The target is a GntR family transcriptional regulator from an unclassified Streptomyces, possibly a single domain of the protein. The site of interest takes in its N-terminal strand, parts of two helices and neighbouring loops.

Target sequence: MTVVVFRIDRRSGVATYLQIVRQVEQALRMGALEAGDRLPTAAQVAADTKVNPNTTLKAYRELERAGLAEVRQGAGTFITRSLAPAQTVPESPLRASLAEWLNEARSQGLGGQEVTALFQSVHAAVYPTESARAAGREPVE

Starting minibinder, 65 residues: RIPIYVQPYNASDEFRARLLKRLEEKGLLDKIDLKIVPFYMFPEDDEEVVEDVVRIAEKAVKRAQ

Co-folded model of the target and the binder:
């Protein structure tokens, strides 16, 4: 069993279950979770984060809907698919390039929020279809 | 070893060293595979993160015994 230490910000305006989904997705992209890994139970997450267990179950159902996890009654919730590229994101040469870009932006006096805004603008320009994907991944239920 | 994954706001070497030292003091370091990947969602109290990770790791090790 892989233990995921979830971190929850109830003041962010982002629904708590989406925060859990995004943390699992990020762990999958970074290779920290792999197919066959078991997620912590809703009771364990509640004990660790004080999140209502139903919120965790909702997050896990969303992961299952996305094809990333599977509930196996009596055994738990298991990861069914990796999101990691052929090599992990931490080992990608793109990580080094991004660090150089961030260092240059910082040297030019950009603060963190300005950097985030610039990244989001460029991201939207390069991935216009990806900007629409959030609507397709948001819960419709 | 029990794999433990955490995505803290603070990814500094100082924070990592503090967490590893605390886990070693509790006799947990050789019983877990710790992976720390920053996920800058929101600022946190670093000591609260350390305390939570240690508590969760201790529980996980006890359940595996």
């Amino acid at each position: 069993m892989t233990v995921v230490v979830f971190r929850i910000d109830r003041r962010s305006g982002v629904a708590t279950y989406l925060q859990i989904v995004r943390q699992v997705e990020q762990a999958l992209r970074m290779g920290a979770l792999e197919a066959g890994d078991r997620l912590p139970t809703a009771a364990q997450v509640a004990a660790d984060t004080k999140v209502n267990p139903n919120t965790t179950l909702k997050a896990y159902r969303e992961l299952e809907r996305a094809g990333l996890a599977e509930v196996r009654q009596g055994a738990g919730t298991f990861i069914t698919r990796s999101l990691a590229p052929a090599q992990t994101v931490p080992e990608s040469p793109l990580r080094a390039s991004l660090a150089e870009w961030l260092n240059e932006a910082r040297s030019q006096g950009l603060g963190g929020q300005e950097v985030t805004a610039l990244f989001q603008s460029v991201h939207a320009a390069v991935y216009p279809t990806e900007s629409a994907r959030a609507a397709g991944r948001e819960p419709v239920e | 070893r029990i794999p433990i994954y955490v995505q803290p706001y603070n990814a500094s070497d100082e924070f990592r060293a503090r967490l590893l030292k605390r886990l070693e003091e509790k006799g947990l370091l050789d019983k877990i595979d710790l992976k720390i990947v920053p996920f800058y969602m929101f600022p946190e109290d670093d000591e609260e993160v350390v305390e939570d990770v240690v508590r969760i790791a201790e529980k996980a090790v006890k359940r595996a015994q």

At the start, the binder's first strand pairs through backbone hydrogen bonds with target Val3 and Val5. Its second strand and the following loop lie against the target helix spanning Gln19 to Met30, while binder Glu44 and Asp52 form salt bridges with target Arg7.

All structures and binding outcomes here are computed predictions, with nothing measured in an assay. Each candidate mutates binder residues in the best design so far and is compared with it, and only improvements carry forward.

## Candidate 1

What comes of leucine in place of Phe42, lysine in place of Arg55 and valine in place of Arg63?

Prediction: The set is predicted to be harmful. Loop residue Phe42 rests against target Arg7, Ile8 and Asp9, while the two arginines only graze the target. The mutant cannot be placed reliably, so losing the aromatic ring is just a plausible cause.

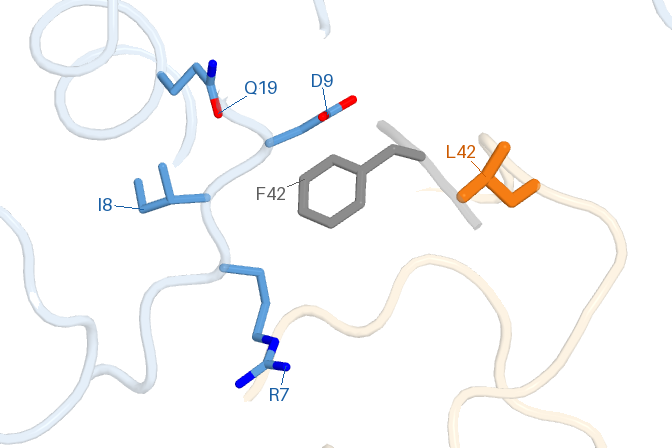
Leucine (orange) in place of Phe42 (gray) is overlaid on the earlier pose, with target Arg7, Ile8, Asp9 and Gln19 in blue. Throughout, dashed lines are the polar contacts of just the one model drawn; the text follows the consensus of the predictions, so the two can differ.

## Candidate 2

How does the binder fare with aspartate in place of Phe39 and isoleucine in place of Lys59?

Prediction: Predicted binding is reduced, and the binding mode becomes uncertain. Binder Phe39 lies across target Arg22, Gln23 and Gln26, a surface that a short, charged aspartate probably covers poorly. Lys59 has little contact to lose, though its mutation may contribute.

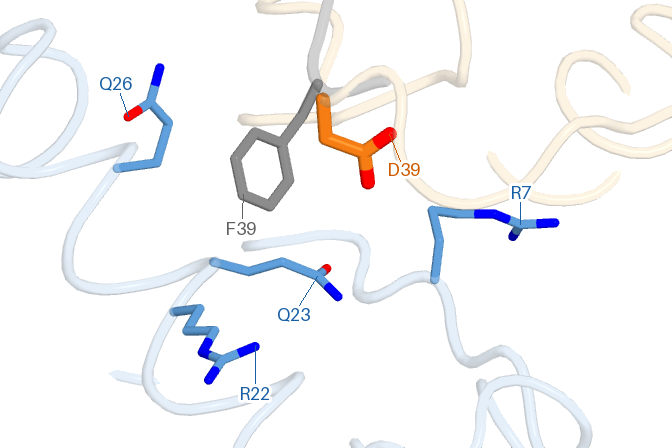
Aspartate in place of Phe39 is overlaid on the earlier pose beside target Arg22, Gln23 and Gln26.

## Candidate 3

What about isoleucine in place of Tyr5, tyrosine in place of Phe39 and glutamine in place of Ala60?

Prediction: The trio is predicted to be beneficial and carries forward. Ile5 keeps the strand pairing and the contact with target Ala32, trading target Ala27 for Thr2, Val4 and Leu33. Its branched, nonpolar side chain should suit both a strand and these neighbours. Tyr39 retains the old ring's partners, and Gln60 leans on target Val3, which alanine hardly reaches. No single mutation can take the credit.

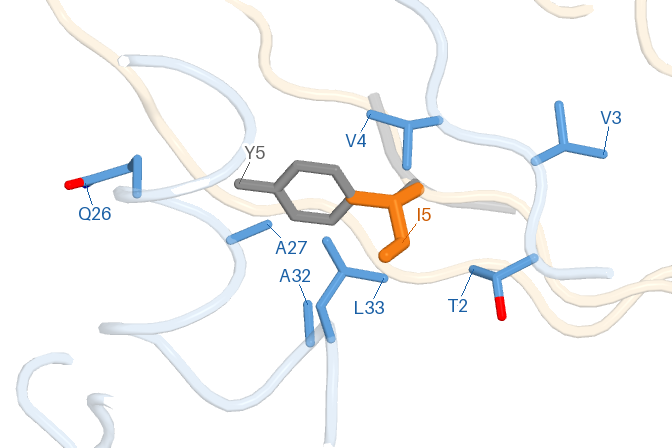
Isoleucine in place of Tyr5 is shown with target Thr2, Val4, Ala27, Ala32 and Leu33.

## Candidate 4

What does asparagine in place of Ile56 do?

Prediction: It is predicted to be deleterious. From the binder's second helix, Ile56 presses against target Val5 and Asp48. Asparagine is similar in size but polar and yields no dependable complex, suggesting that nonpolar packing matters here.

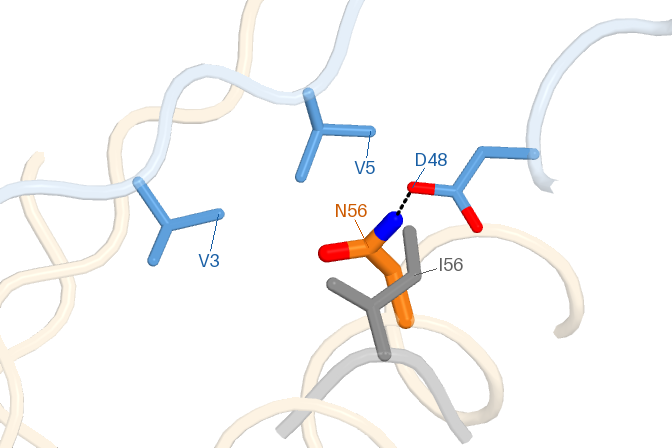
Asparagine in place of Ile56 appears with target Val3, Val5 and Asp48.

## Candidate 5

What follows from arginine in place of Glu48?

Prediction: Predicted binding is essentially unchanged. Neither side chain at this helix position holds a lasting contact with the target, which may explain why charge reversal is tolerated. Binder Phe42 loses touch with target Gln23 at no evident cost. Glu48 stays.

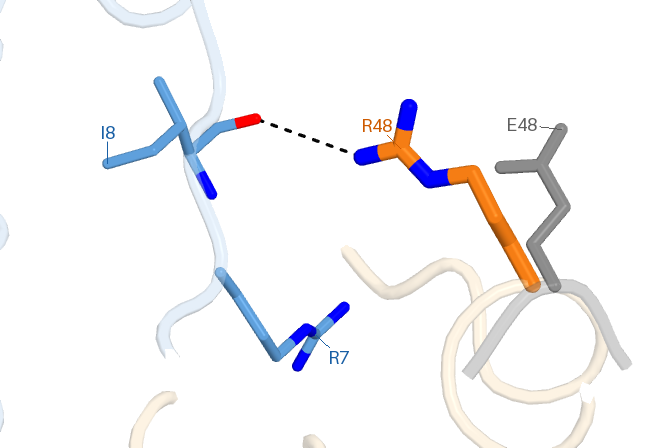
Arginine in place of Glu48 is drawn with target Arg7 and Ile8.

## Candidate 6

What happens with methionine in place of Gln7 and tyrosine in place of Phe42?

Prediction: Together they are predicted to be helpful, and both are kept. Binder Met7 still meets target Gln23 but gives up glutamine's hydrogen bond to its backbone. Tyr42 retains target Asp9 and releases Gln19 and Gln23, while binder Met41 picks up target Gln19. These loop contacts do not readily explain the gain.

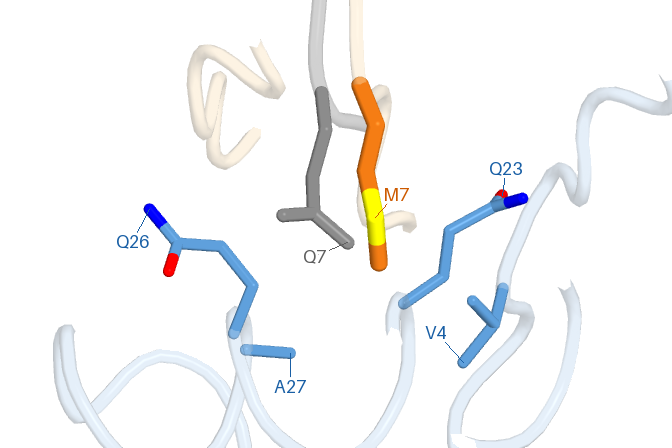
Methionine in place of Gln7 is shown with target Val4, Gln23, Gln26 and Ala27.

## Candidate 7

How do arginine in place of Met7, valine in place of Lys35 and glutamate in place of Tyr42 perform?

Prediction: Predicted binding is sharply reduced. Beforehand, the three positions touch target Gln23, Ala32 and Asp9, respectively; afterwards, no trustworthy arrangement emerges. Glutamate may be repelled by target Asp9, and valine cannot reproduce lysine's side-chain hydrogen bond to the backbone of target Ala32.

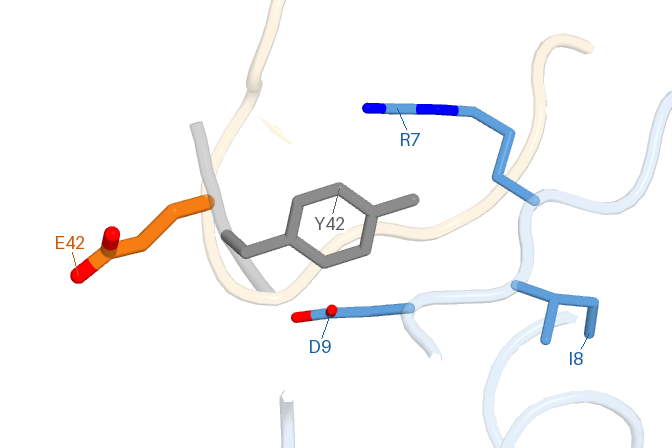
Glutamate in place of Tyr42 is overlaid on the earlier pose near target Arg7, Ile8 and Asp9.

## Candidate 8

What is the effect of methionine in place of Arg63?

Prediction: This mutation is predicted to be harmful. Near the end of the second helix, a faint contact with target Gln44 disappears, and elsewhere binder Met41 parts from target Gln19. Such small changes leave the cause unclear.

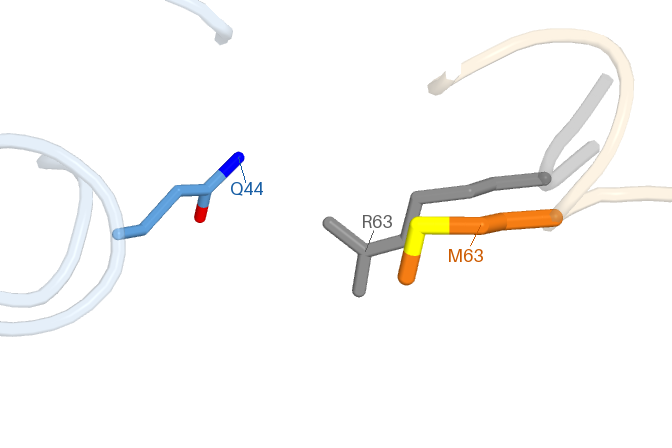
Methionine in place of Arg63 appears with target Gln44.

## Candidate 9

What about alanine in place of Met7, threonine in place of Val49 and serine in place of Arg63?

Prediction: The combination is predicted to be strongly deleterious and leaves the binder's placement unresolved. Alanine probably cannot match methionine's reach toward target Gln23. Val49 and Arg63 only brush target Arg7 and Gln44, but candidate 8 suggests that losing Arg63 can also cost something.

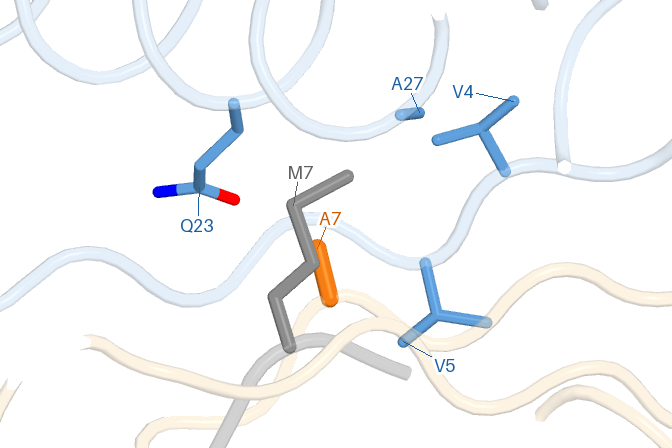
Alanine in place of Met7 is drawn with target Val4, Val5, Gln23 and Ala27.

## Candidate 10

What does lysine in place of Glu44 do?

Prediction: It is predicted to be roughly neutral, so Glu44 remains. This loop position's salt bridge with target Arg7 gives way to a glancing contact. The bridge apparently contributes little, as can happen when water competes for charged groups.

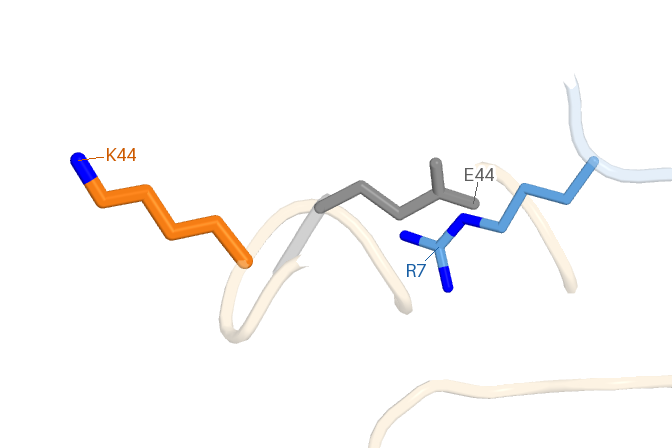
Lysine in place of Glu44 is shown with target Arg7.

## Candidate 11

What comes of leucine in place of Ile5, tryptophan in place of Tyr9 and leucine in place of Val37?

Prediction: Predicted binding is greatly reduced, with no reliable model of the complex. Ile5 sits among target Thr2, Val4, Ala32 and Leu33, and Val37 against target Gln26 and Met30. Both branch at the beta carbon, which favors strands, so leucine may fit less well. Tyr9 has no stable target contact, but bulky tryptophan could also interfere.

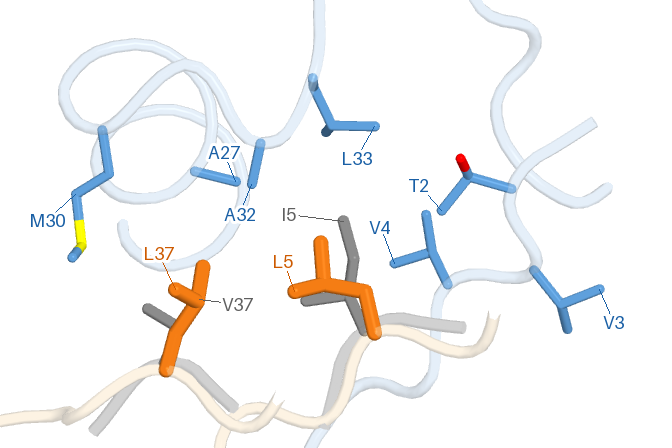
Leucines in place of Ile5 and Val37 appear with target Val4, Met30, Ala32 and Leu33.

## Candidate 12

How does phenylalanine in place of Ile4 fare?

Prediction: Predicted binding is improved, and Phe4 joins the best design so far. Isoleucine touches target Val3 alone, whereas the ring spans target Val3 and Val5, probably burying more nonpolar surface along the paired strands. Binder Asp52 also settles against target Arg7.

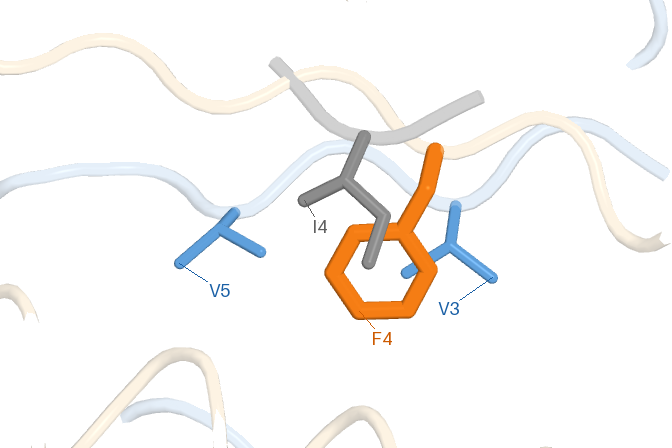
Phenylalanine in place of Ile4 is drawn with target Val3 and Val5.

## Candidate 13

What happens with glutamates in place of Phe4 and Arg55, plus phenylalanine in place of Arg63?

Prediction: These are predicted to be very harmful. The mutant's position is uncertain, but Glu4 would put a charge where the ring covers target Val3 and Val5. Glu55 cannot donate arginine's hydrogen bond to the backbone of target Asp48 and may be repelled by that residue. Arg63, lightly touching target Gln44, is lost too.

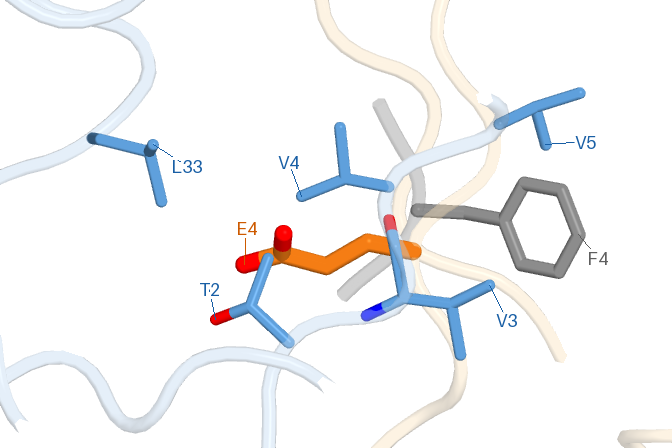
Glutamate in place of Phe4 is overlaid on the earlier pose beside target Val3, Val4 and Val5.

## Candidate 14

What follows from glycine in place of Met41?

Prediction: Glycine is predicted to be beneficial and is retained. Neither residue maintains a target contact at this stage, although binder Val49 now meets target Arg7. Glycine might let the loop adopt a more favorable shape, but the contacts do not establish that.

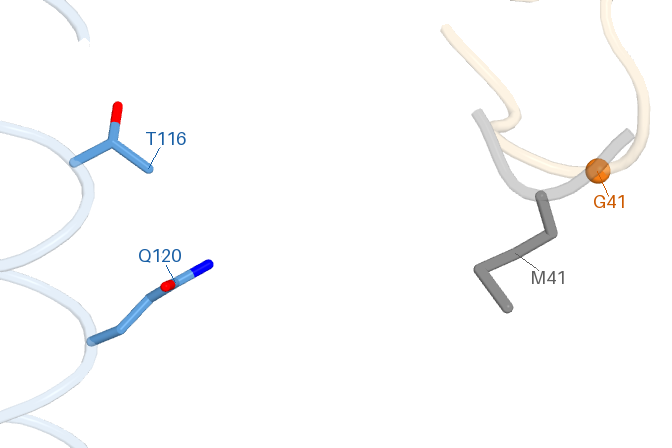
Glycine in place of Met41 is shown with target Thr116 and Gln120.

## Candidate 15

What about asparagine in place of Met7, with isoleucines in place of Leu20 and Val53?

Prediction: Predicted binding is much reduced. Binder Asn7 gains a hydrogen bond to target Gln23 but loses methionine's contact with target Gln26, and binder Asp52 leaves target Arg7. The shorter side chain may be responsible, or the isoleucines, which have little or no target contact, may disturb the binder's helices.

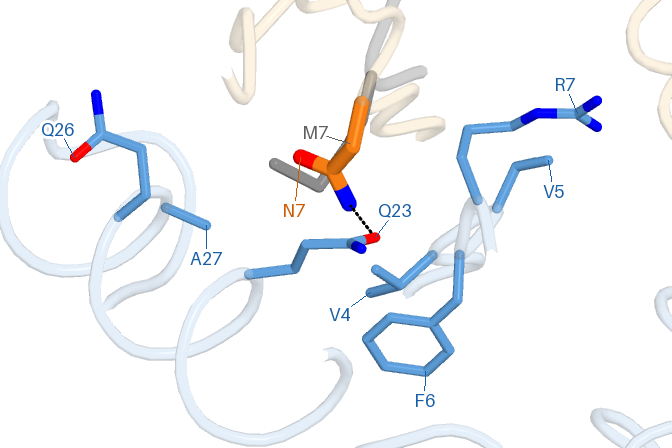
Asparagine in place of Met7 appears with target Arg7, Gln23, Gln26 and Ala27.

## Candidate 16

How do lysine in place of Pro3, serine in place of Asp30 and aspartate in place of Glu44 perform?

Prediction: The set is predicted to be helpful, and all three carry forward. Lys3 keeps proline's contacts, extends backbone pairing to target Met1, hydrogen-bonds to the backbone of target Ala32 and forms salt bridges with target Glu34 and Asp37. Unlike proline, it offers a backbone NH and a positive charge, making it a likely contributor, though it is not tested alone. Ser30 makes no persistent contact, and Asp44 preserves the bridge to target Arg7.

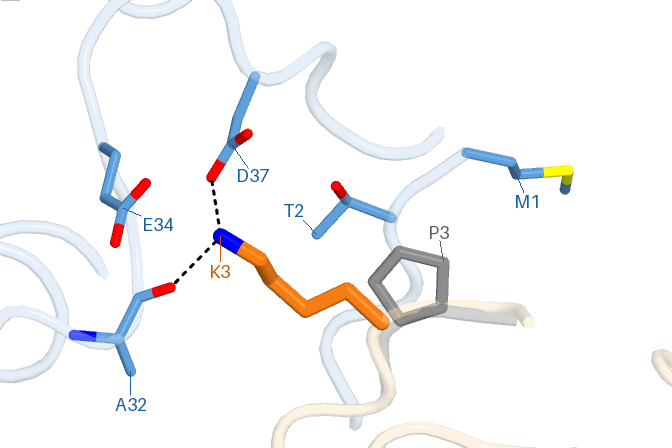
Lysine in place of Pro3 is drawn with target Met1, Thr2, Ala32, Glu34 and Asp37.

## Candidate 17

What comes of threonine in place of Ile2, methionine in place of Tyr9 and phenylalanine in place of Tyr39?

Prediction: Together they are predicted to be highly deleterious. Binder Thr2 touches target Met1 as well as Val3, Met9 loses a marginal contact, and Phe39 keeps the ring's packing. However, binder residues 7, 39 and 42 all lose backbone hydrogen bonds to target Arg7. A shift in the loops may be to blame, despite a regained salt bridge from binder Asp52.

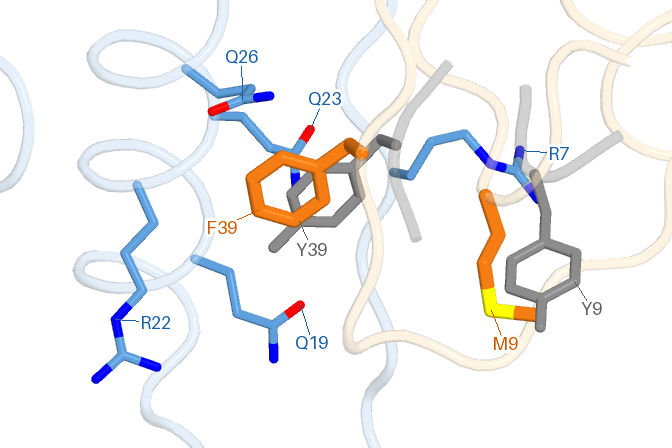
Phenylalanine in place of Tyr39 and methionine in place of Tyr9 appear with target Arg7, Arg22, Gln23 and Gln26.

## Candidate 18

What happens with asparagine in place of Val6, proline in place of Met7 and glutamate in place of Pro8?

Prediction: Predicted binding is severely reduced, and no convincing complex forms. Before mutation, Val6 rests on target Val5, Met7 contacts target Arg7, Gln23 and Gln26, and Pro8 skims target Arg7. Moving the proline probably reshapes this loop, while asparagine brings a polar group to a nonpolar contact.

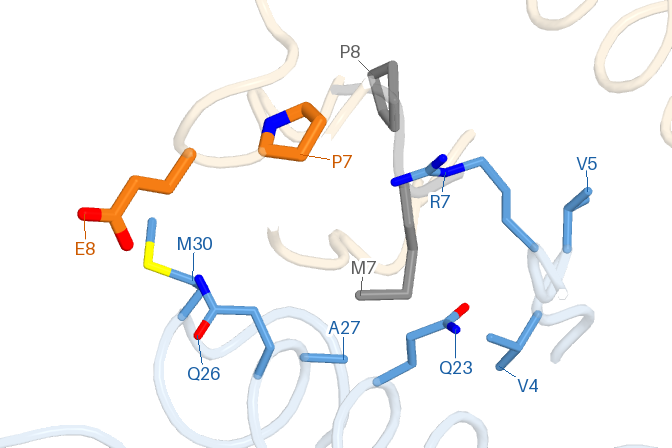
Proline in place of Met7 and glutamate in place of Pro8 are overlaid on the earlier pose near target Val5, Arg7, Gln23 and Gln26.

## Which design comes out best?

Candidate 16 is the overall best, with a confidently modelled interface and predicted binding greatly improved over the start. It carries the new residues Lys3, Phe4, Ile5, Met7, Ser30, Tyr39, Gly41, Tyr42, Asp44 and Gln60.

Final sequence: RIKFIVMPYNASDEFRARLLKRLEEKGLLSKIDLKIVPYYGYPDDDEEVVEDVVRIAEKQVKRAQ

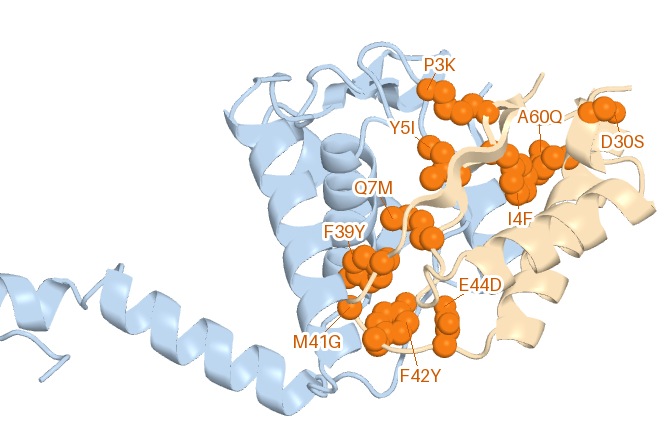
The final complex shows the target in pale blue and the binder in pale orange, with side chains that differ from the start as orange spheres.

## What does this target want from a binder?

The predictions favor a binder strand that pairs with target Met1, Val3 and Val5 and is surrounded by nonpolar side chains: an aromatic ring at binder position 4, isoleucine at 56, and beta-branched residues at 5, 6 and 37. They also favor lysine at 3 facing target Glu34 and Asp37, methionine at 7 and tyrosine at 39 against the target helix, and tyrosine at 42 beside target Arg7 to Asp9. Single mutations support binder Phe4 and Ile56, as well as Gly41 and Arg63 despite their scant contact; the other preferences are inferred from combined changes.

The predictions disfavor a polar residue at 56 and, less certainly, acids at 4, 39 or 42, leucines at 5 and 37, and short, charged or rigid residues at 7. Around target Arg7, hydrogen bonds from the binder's loop backbone appear more worth preserving than the charge at binder position 44.